Nanobody variants against a DUF2093 domain-containing protein

Target, a DUF2093 domain-containing protein from Hyphomicrobiales: MMNRFEGSSSREAKIRYLDGDFQVVLAGSHVICAVTGKPVPVDELRYWSVARQEAYVDAAASLEADRRAGVLPGQQP

Starting nanobody (VHH), numbered sequentially along the chain: EVQLVESGGGVVQPGGSLRLSCAASGFTLRYSHAYWYRQAAGIERELIARISRSGSTKYVDSVKGRFTISRDNSENTMYLQMNSLRAEDTGLYYCAKENLGSNGSKYLIWGQGTLVTVSS

Modelled complex:
């Protein structure tokens, strides 16, 4: 029965992320933060990566995604 | 490209009504925070009404109960219904939508404006 309680994730939007804006490809209530796994309501969506096509719940998650990808200023091999 | 085009402005007597339209292209209004602003002579451009992505609305006190912001998602068009117009409502009316920078900072994309004149 646990699968029924994941039915809210079936309402996940499909979004194409752009510089400055986003396009909703398939309608839904939320996207999933690529760092934390938390749902991000589409009406609260503020942080995303165009290059990675990922969304983030907040600025901290967005920064963590940049850290993982090695794109922060001052990162060295 | 992204455009907002206002229409429906004109000359109207006090107590009259107008409906302004804001036709959007290059983006989907349904998923945008959008706004109406106005600018009277000698005054800075002022926010008067907001509609959120979820459809929640807010108004400044001077227009509450008289103005209604709405959108028609099938037409990709936002509206401002203005009732009980007063001389102080005279001004250039702009629609705008919110864009976000990669750091989450806000900026607006503006239309060109439509003139509303309320005079007897």

All structures and binding changes described here were computed predictions, and none was measured in an experiment.

1. The edit p.Ala34Met was predicted to improve binding over the starting nanobody. Neither alanine nor methionine at this CDR1 position kept a steady contact with the target, so the contacts did not explain the gain. The longer side chain may have supported the loop from within. This mutant became the parent, the design on which further edits were made.

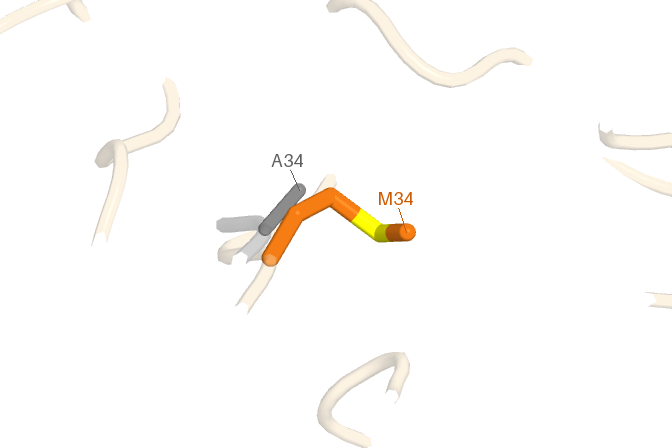
Close-up of p.Ala34Met, with the old side chain gray and the new one orange; target residues, otherwise blue, are too distant to appear. Dashes in these pictures mark polar contacts in a single prediction; a bond that most other predictions lack is treated as absent in the text.

2. With p.Leu100Ser, predicted binding was severely impaired. In the parent, this CDR3 leucine lay against target Arg46 and Trp48, and its backbone hydrogen-bonded to that of target Gly20. The mutant had no reliable bound pose. Serine retains the backbone groups, so the likelier loss was leucine's fitted hydrophobic surface.

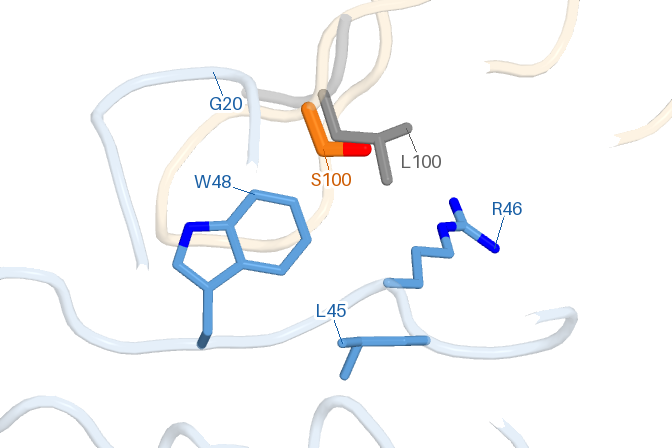
The p.Leu100Ser edit beside target Gly20, Leu45, Arg46 and Trp48.

3. Next door in CDR3, p.Asn99Tyr was predicted to impair binding greatly. Asparagine had rested against target Gly20, whereas the tyrosine mutant could not be placed with confidence. Glycine lets a partner come very close to the backbone, and a large ring probably fitted that approach poorly.

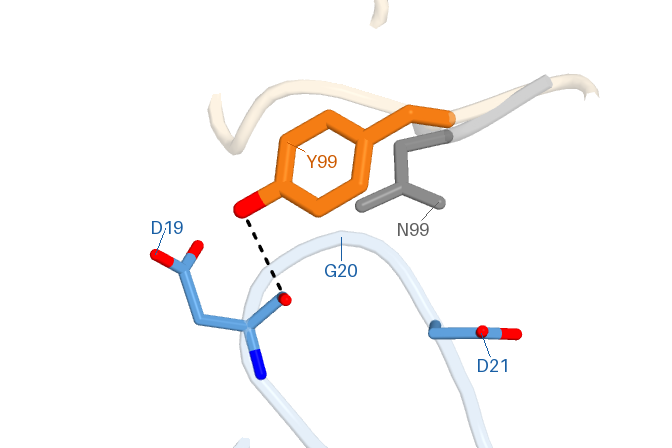
The p.Asn99Tyr edit with target Asp19, Gly20 and Asp21.

4. In CDR2, p.Ser54Glu strongly impaired computed binding. Serine had only grazed target Asp43, and no dependable pose emerged with glutamate. A longer, negatively charged side chain near target Asp43 and Glu44 could have caused both crowding and repulsion.

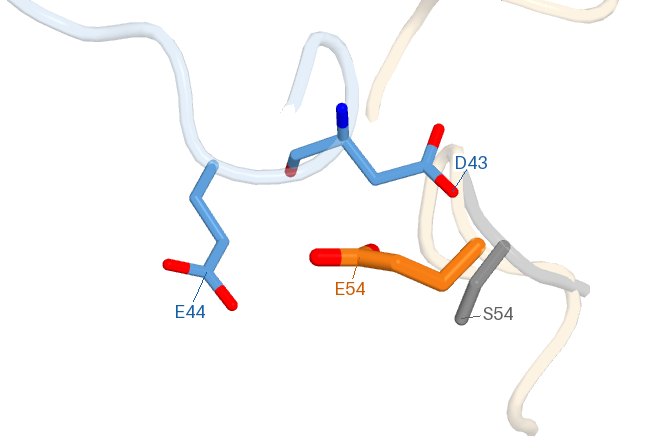
The p.Ser54Glu mutant laid onto the parent's pose, with target Asp43 and Glu44.

5. The CDR1 edit p.Tyr31Trp was predicted to impair binding sharply. The parent's tyrosine sat against target Val24 and Val42, a hydrophobic patch formed by a strand and a loop. Tryptophan left the binding mode uncertain. It is also aromatic, but its double ring may have been the wrong shape for this patch.

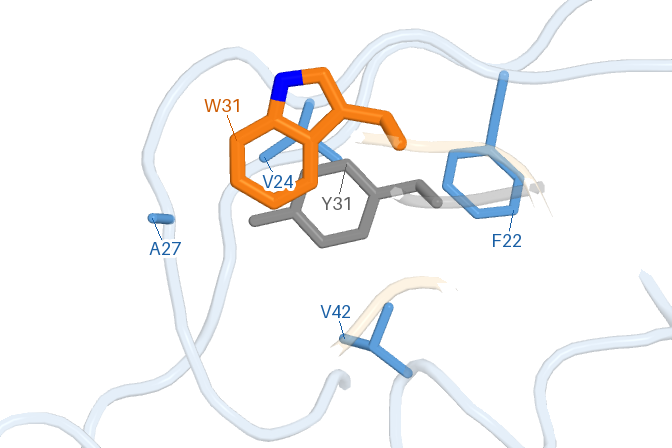
The p.Tyr31Trp edit among target Phe22, Val24, Ala27 and Val42.

6. For p.Arg30Tyr, the prediction was heavily impaired binding. This CDR1 arginine had formed a salt bridge with target Asp43, and the mutant gave no trustworthy pose. Neutral tyrosine cannot supply the matching charge, which plausibly accounted for the loss.

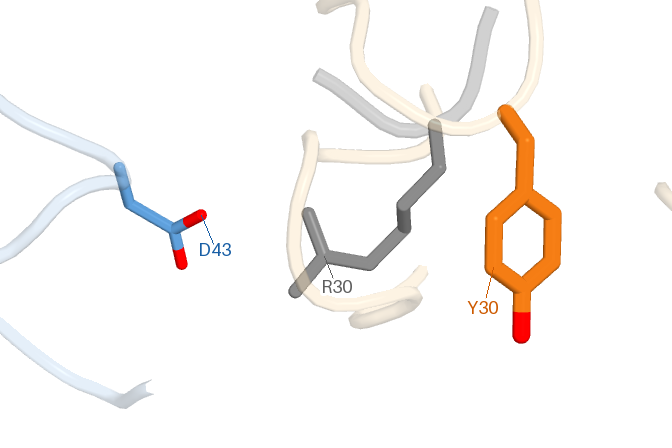
The p.Arg30Tyr edit near target Asp43.

7. Modelled binding was badly impaired by p.Tyr31Ile. The edit removed the ring that had covered target Val24 and Val42, and the complex could no longer be modelled reliably. Together with the tryptophan result, this suggested that hydrophobicity alone was insufficient and that tyrosine's reach and shape mattered.

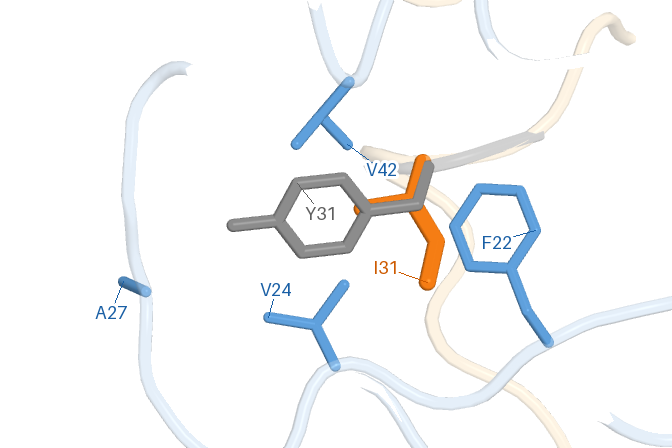
The p.Tyr31Ile mutant overlaid on the parent's pose, with target Phe22, Val24, Ala27 and Val42.

8. The edit p.Asn99Arg was expected to impair binding severely. Asparagine's contact with target Gly20 gave way to an uncertain pose. A positive charge might look attractive beside target Asp19 and Asp21, but arginine's length apparently outweighed any such benefit.

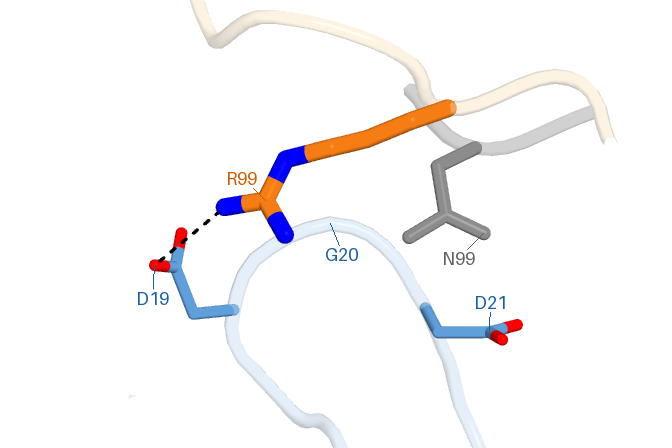
The p.Asn99Arg edit beside target Asp19, Gly20 and Asp21.

9. In CDR3, p.Gly101Arg was predicted to improve binding greatly. Glycine had made no lasting contact, and arginine only brushed target Arg46. Elsewhere, binder Ser54 settled against target Asp43, and binder Glu98 regained a salt bridge to target Arg46 seen in the starting design. The benefit may therefore have been indirect, perhaps because replacing a flexible glycine steadied the loop. The edit joined p.Ala34Met in the parent.

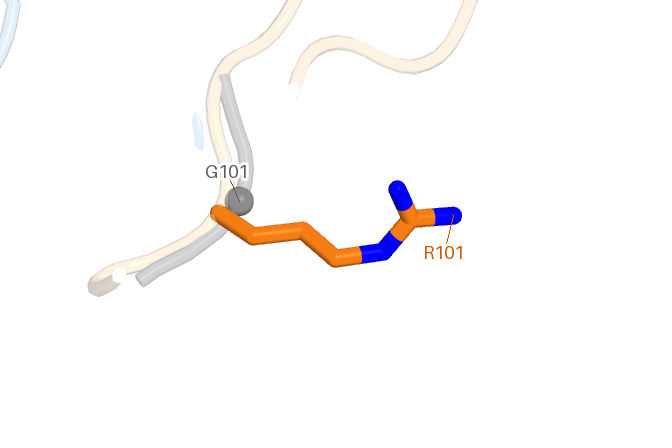
The p.Gly101Arg edit, with no target residue near enough to draw.

10. Predicted binding improved with p.His33Val. The CDR1 histidine had made only a glancing contact with target Asp43, and valine had no steady target partner, so no new contact explained the result. A compact, β-branched residue may have suited the local fold better. This edit was also carried into the parent.

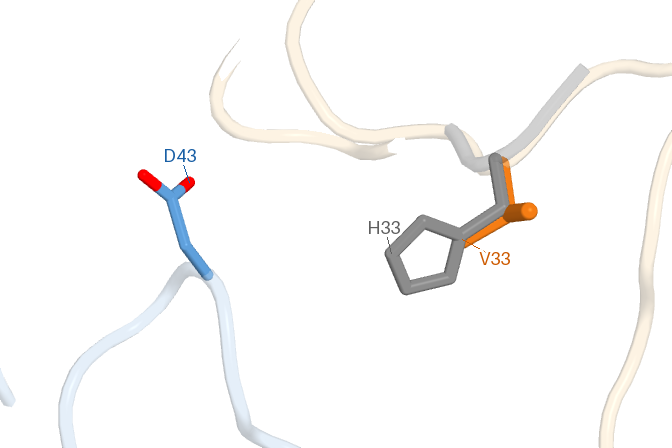
The p.His33Val edit near target Asp43.

11. Tried on the updated parent, p.Asn99Tyr was predicted to impair binding by a wide margin. Tyrosine touched both target Gly20 and Asp21, where asparagine had lain against Gly20 alone. The added contact did not help, possibly because accommodating the ring strained the neighbouring CDR3 interactions.

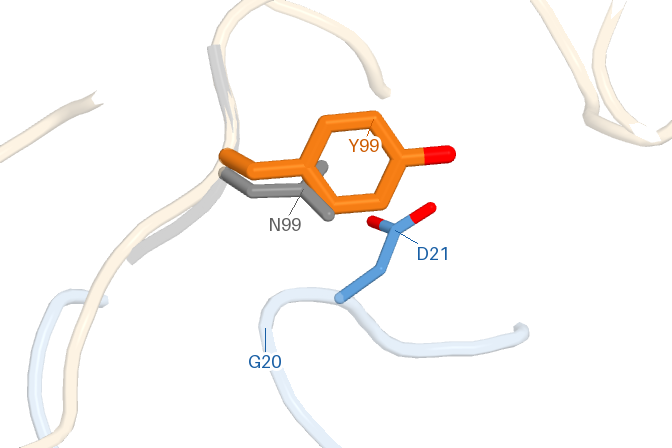
The p.Asn99Tyr edit with target Gly20 and Asp21.

12. The edit p.Arg30Val greatly impaired modelled binding. The salt bridge to target Asp43 disappeared, and valine found no stable contact. Binder Arg53 and Ser54 gained hydrogen bonds to that aspartate, but binder Tyr31 lost its packing against target Phe22 and Val42. The new bonds apparently could not make up for the missing charge pair and hydrophobic contacts.

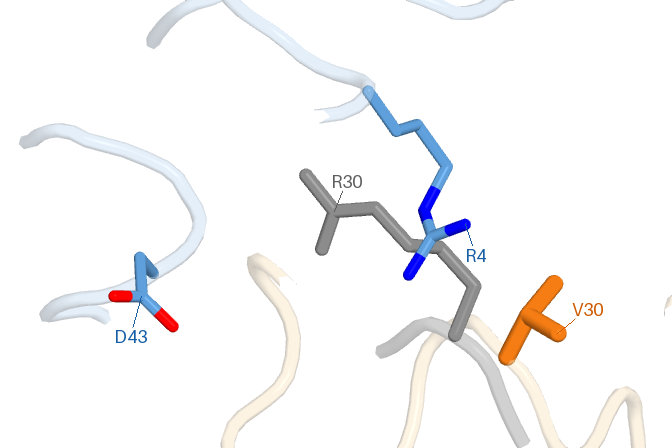
The p.Arg30Val edit with target Arg4 and Asp43.

13. At the base of CDR3, p.Lys97Asn was predicted to impair binding strongly. Lysine had made a salt bridge with Asp21 on a target strand, and the mutant lacked a convincing pose. Asparagine is shorter and uncharged, so it probably could not maintain that link.

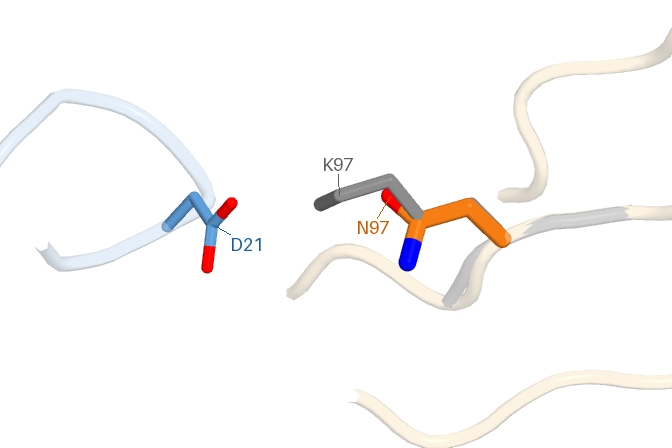
The p.Lys97Asn mutant laid onto the parent's pose, with target Asp21.

14. Repeated on the current parent, p.Arg30Tyr severely impaired predicted binding. Tyrosine made no steady contact in place of the bridge to target Asp43, and the nanobody shifted. Binder Tyr31 and Ser54 now met target Phe5, and binder Arg53 gained a backbone hydrogen bond to target Asp43. Meanwhile, binder Tyr31 left target Phe22 and Val42, and binder Glu98 lost its bridge to target Arg46. As with valine, the changes suggested that the arginine helped orient the wider interface.

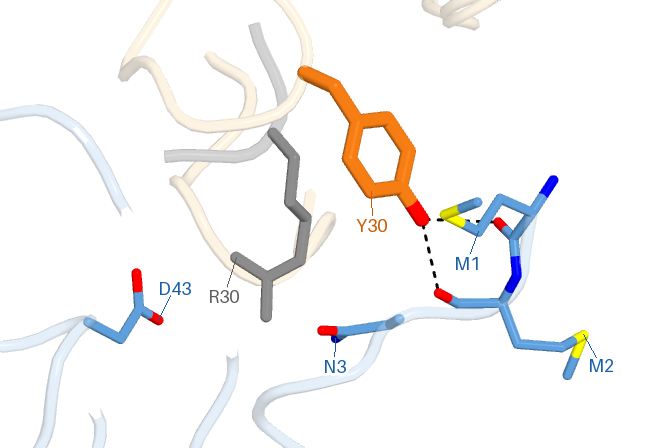
The p.Arg30Tyr edit with target Met1, Met2, Asn3 and Asp43.

15. Binding was predicted to be greatly impaired by p.Asn99His. Asparagine had fitted against target Gly20, while histidine yielded no reliable arrangement. Even this smaller ring seemed too bulky or rigid for the site.

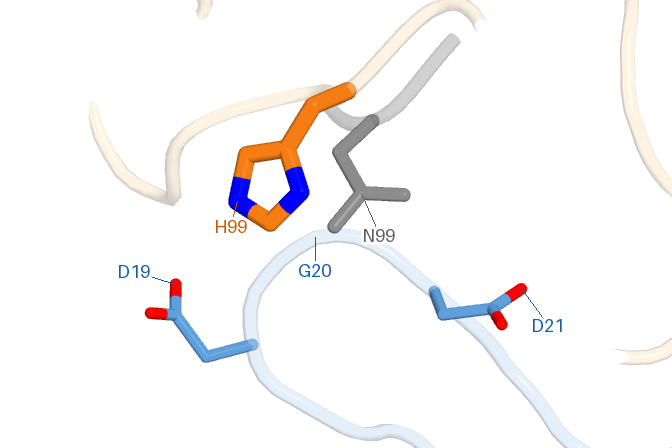
The p.Asn99His edit near target Asp19, Gly20 and Asp21.

16. The edit p.Asn99Gln was predicted to impair binding, though less than the other replacements at this position. Glutamine preserved both the amide group and the contact with target Gly20. The contacts alone did not explain the decline, but its extra methylene may have spoiled a close fit.

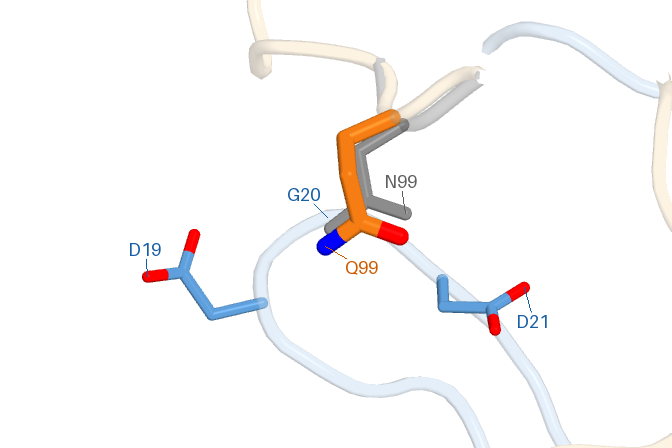
The p.Asn99Gln edit beside target Asp19, Gly20 and Asp21.

17. With p.Leu100Trp, computed binding was sharply impaired. Leucine had combined a backbone hydrogen bond to target Gly20 with packing against target Arg46 and Trp48, whereas the mutant could not be positioned confidently. Since serine had also fared badly, the site appeared to favor a medium-sized hydrophobic side chain.

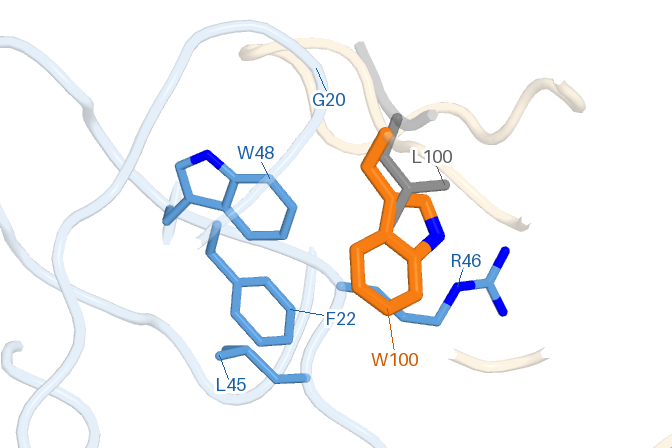
The p.Leu100Trp edit among target Gly20, Phe22, Leu45, Arg46 and Trp48.

18. In CDR2, p.Arg53Phe was expected to impair binding heavily. Arginine had lain against target Phe22 and Asp43 while hydrogen-bonding to the backbone of target Val42 and Leu45. No credible pose was found with phenylalanine. Its ring can pack but cannot donate those hydrogen bonds, a likely reason for the loss.

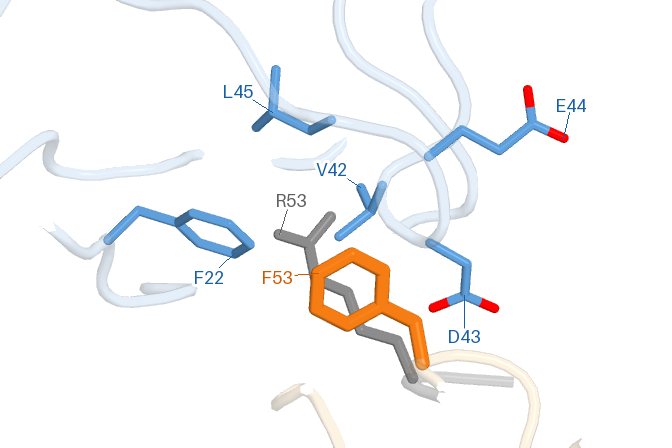
The p.Arg53Phe mutant overlaid on the parent's pose, with target Phe22, Val42, Asp43, Glu44 and Leu45.

19. The edit p.Ser54Tyr was predicted to impair binding greatly. In this parent, serine nestled against target Asp43, and tyrosine left the pose unresolved. Both a charged and a neutral larger residue had now fared poorly here, pointing to limited room.

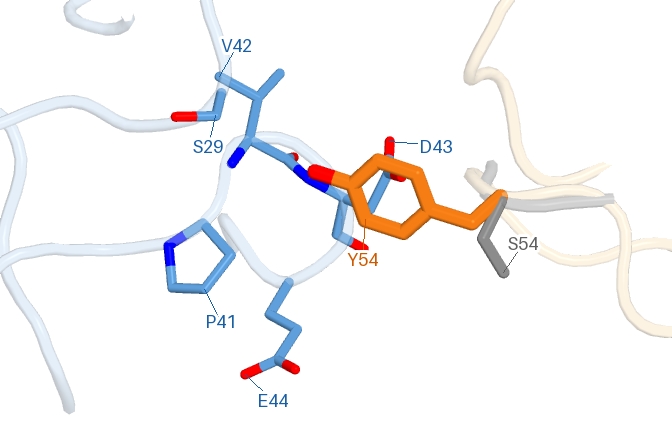
The p.Ser54Tyr mutant laid onto the parent's pose, with target Ser29, Pro41, Val42, Asp43 and Glu44.

The best design overall was p.His33Val + p.Ala34Met + p.Gly101Arg. Its interface was modelled with confidence, and the combined edits were predicted to improve binding greatly over the start.

Final sequence: EVQLVESGGGVVQPGGSLRLSCAASGFTLRYSVMYWYRQAAGIERELIARISRSGSTKYVDSVKGRFTISRDNSENTMYLQMNSLRAEDTGLYYCAKENLRSNGSKYLIWGQGTLVTVSS

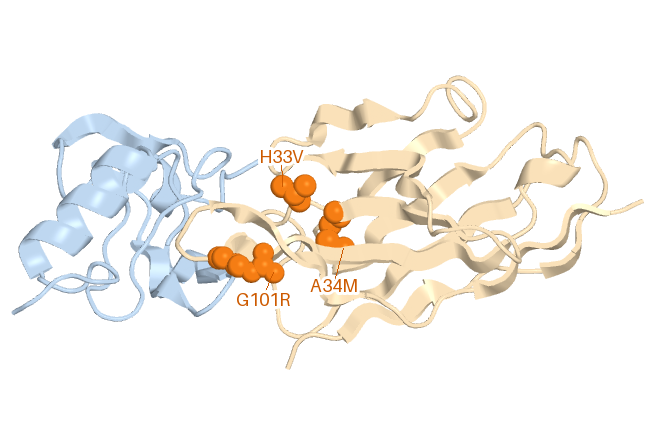
The final complex, with the target pale blue, the binder pale orange and side chains that differ from the start as orange spheres.

The predictions favored a binder that matched the target's charges: binder Arg30 with target Asp43, binder Lys97 with target Asp21, and binder Glu98 with target Arg46. They also favored closely fitted packing, with a tyrosine at binder position 31 over target Phe22, Val24 and Val42, and a leucine at binder position 100 against target Arg46 and Trp48. Hydrogen bonds completed the interface, from binder Arg53 to the backbone of target Val42 and Leu45, from the binder's Leu100 backbone to target Gly20, and from its Gly104 backbone to target Arg46. Binder Glu98 and Gly104 were never edited, so their roles rested on the modelled contacts alone.

Where the binder approached the target's loops, at Ser54 and Asn99, the predictions preferred small polar side chains. They disfavored adding bulk there, removing the positive charge at binder positions 30, 53 or 97, and changing the size or shape of binder Tyr31 or Leu100. The predicted gains came from keeping those residues and placing valine, methionine and arginine at binder positions 33, 34 and 101, which had little or no direct contact with the target.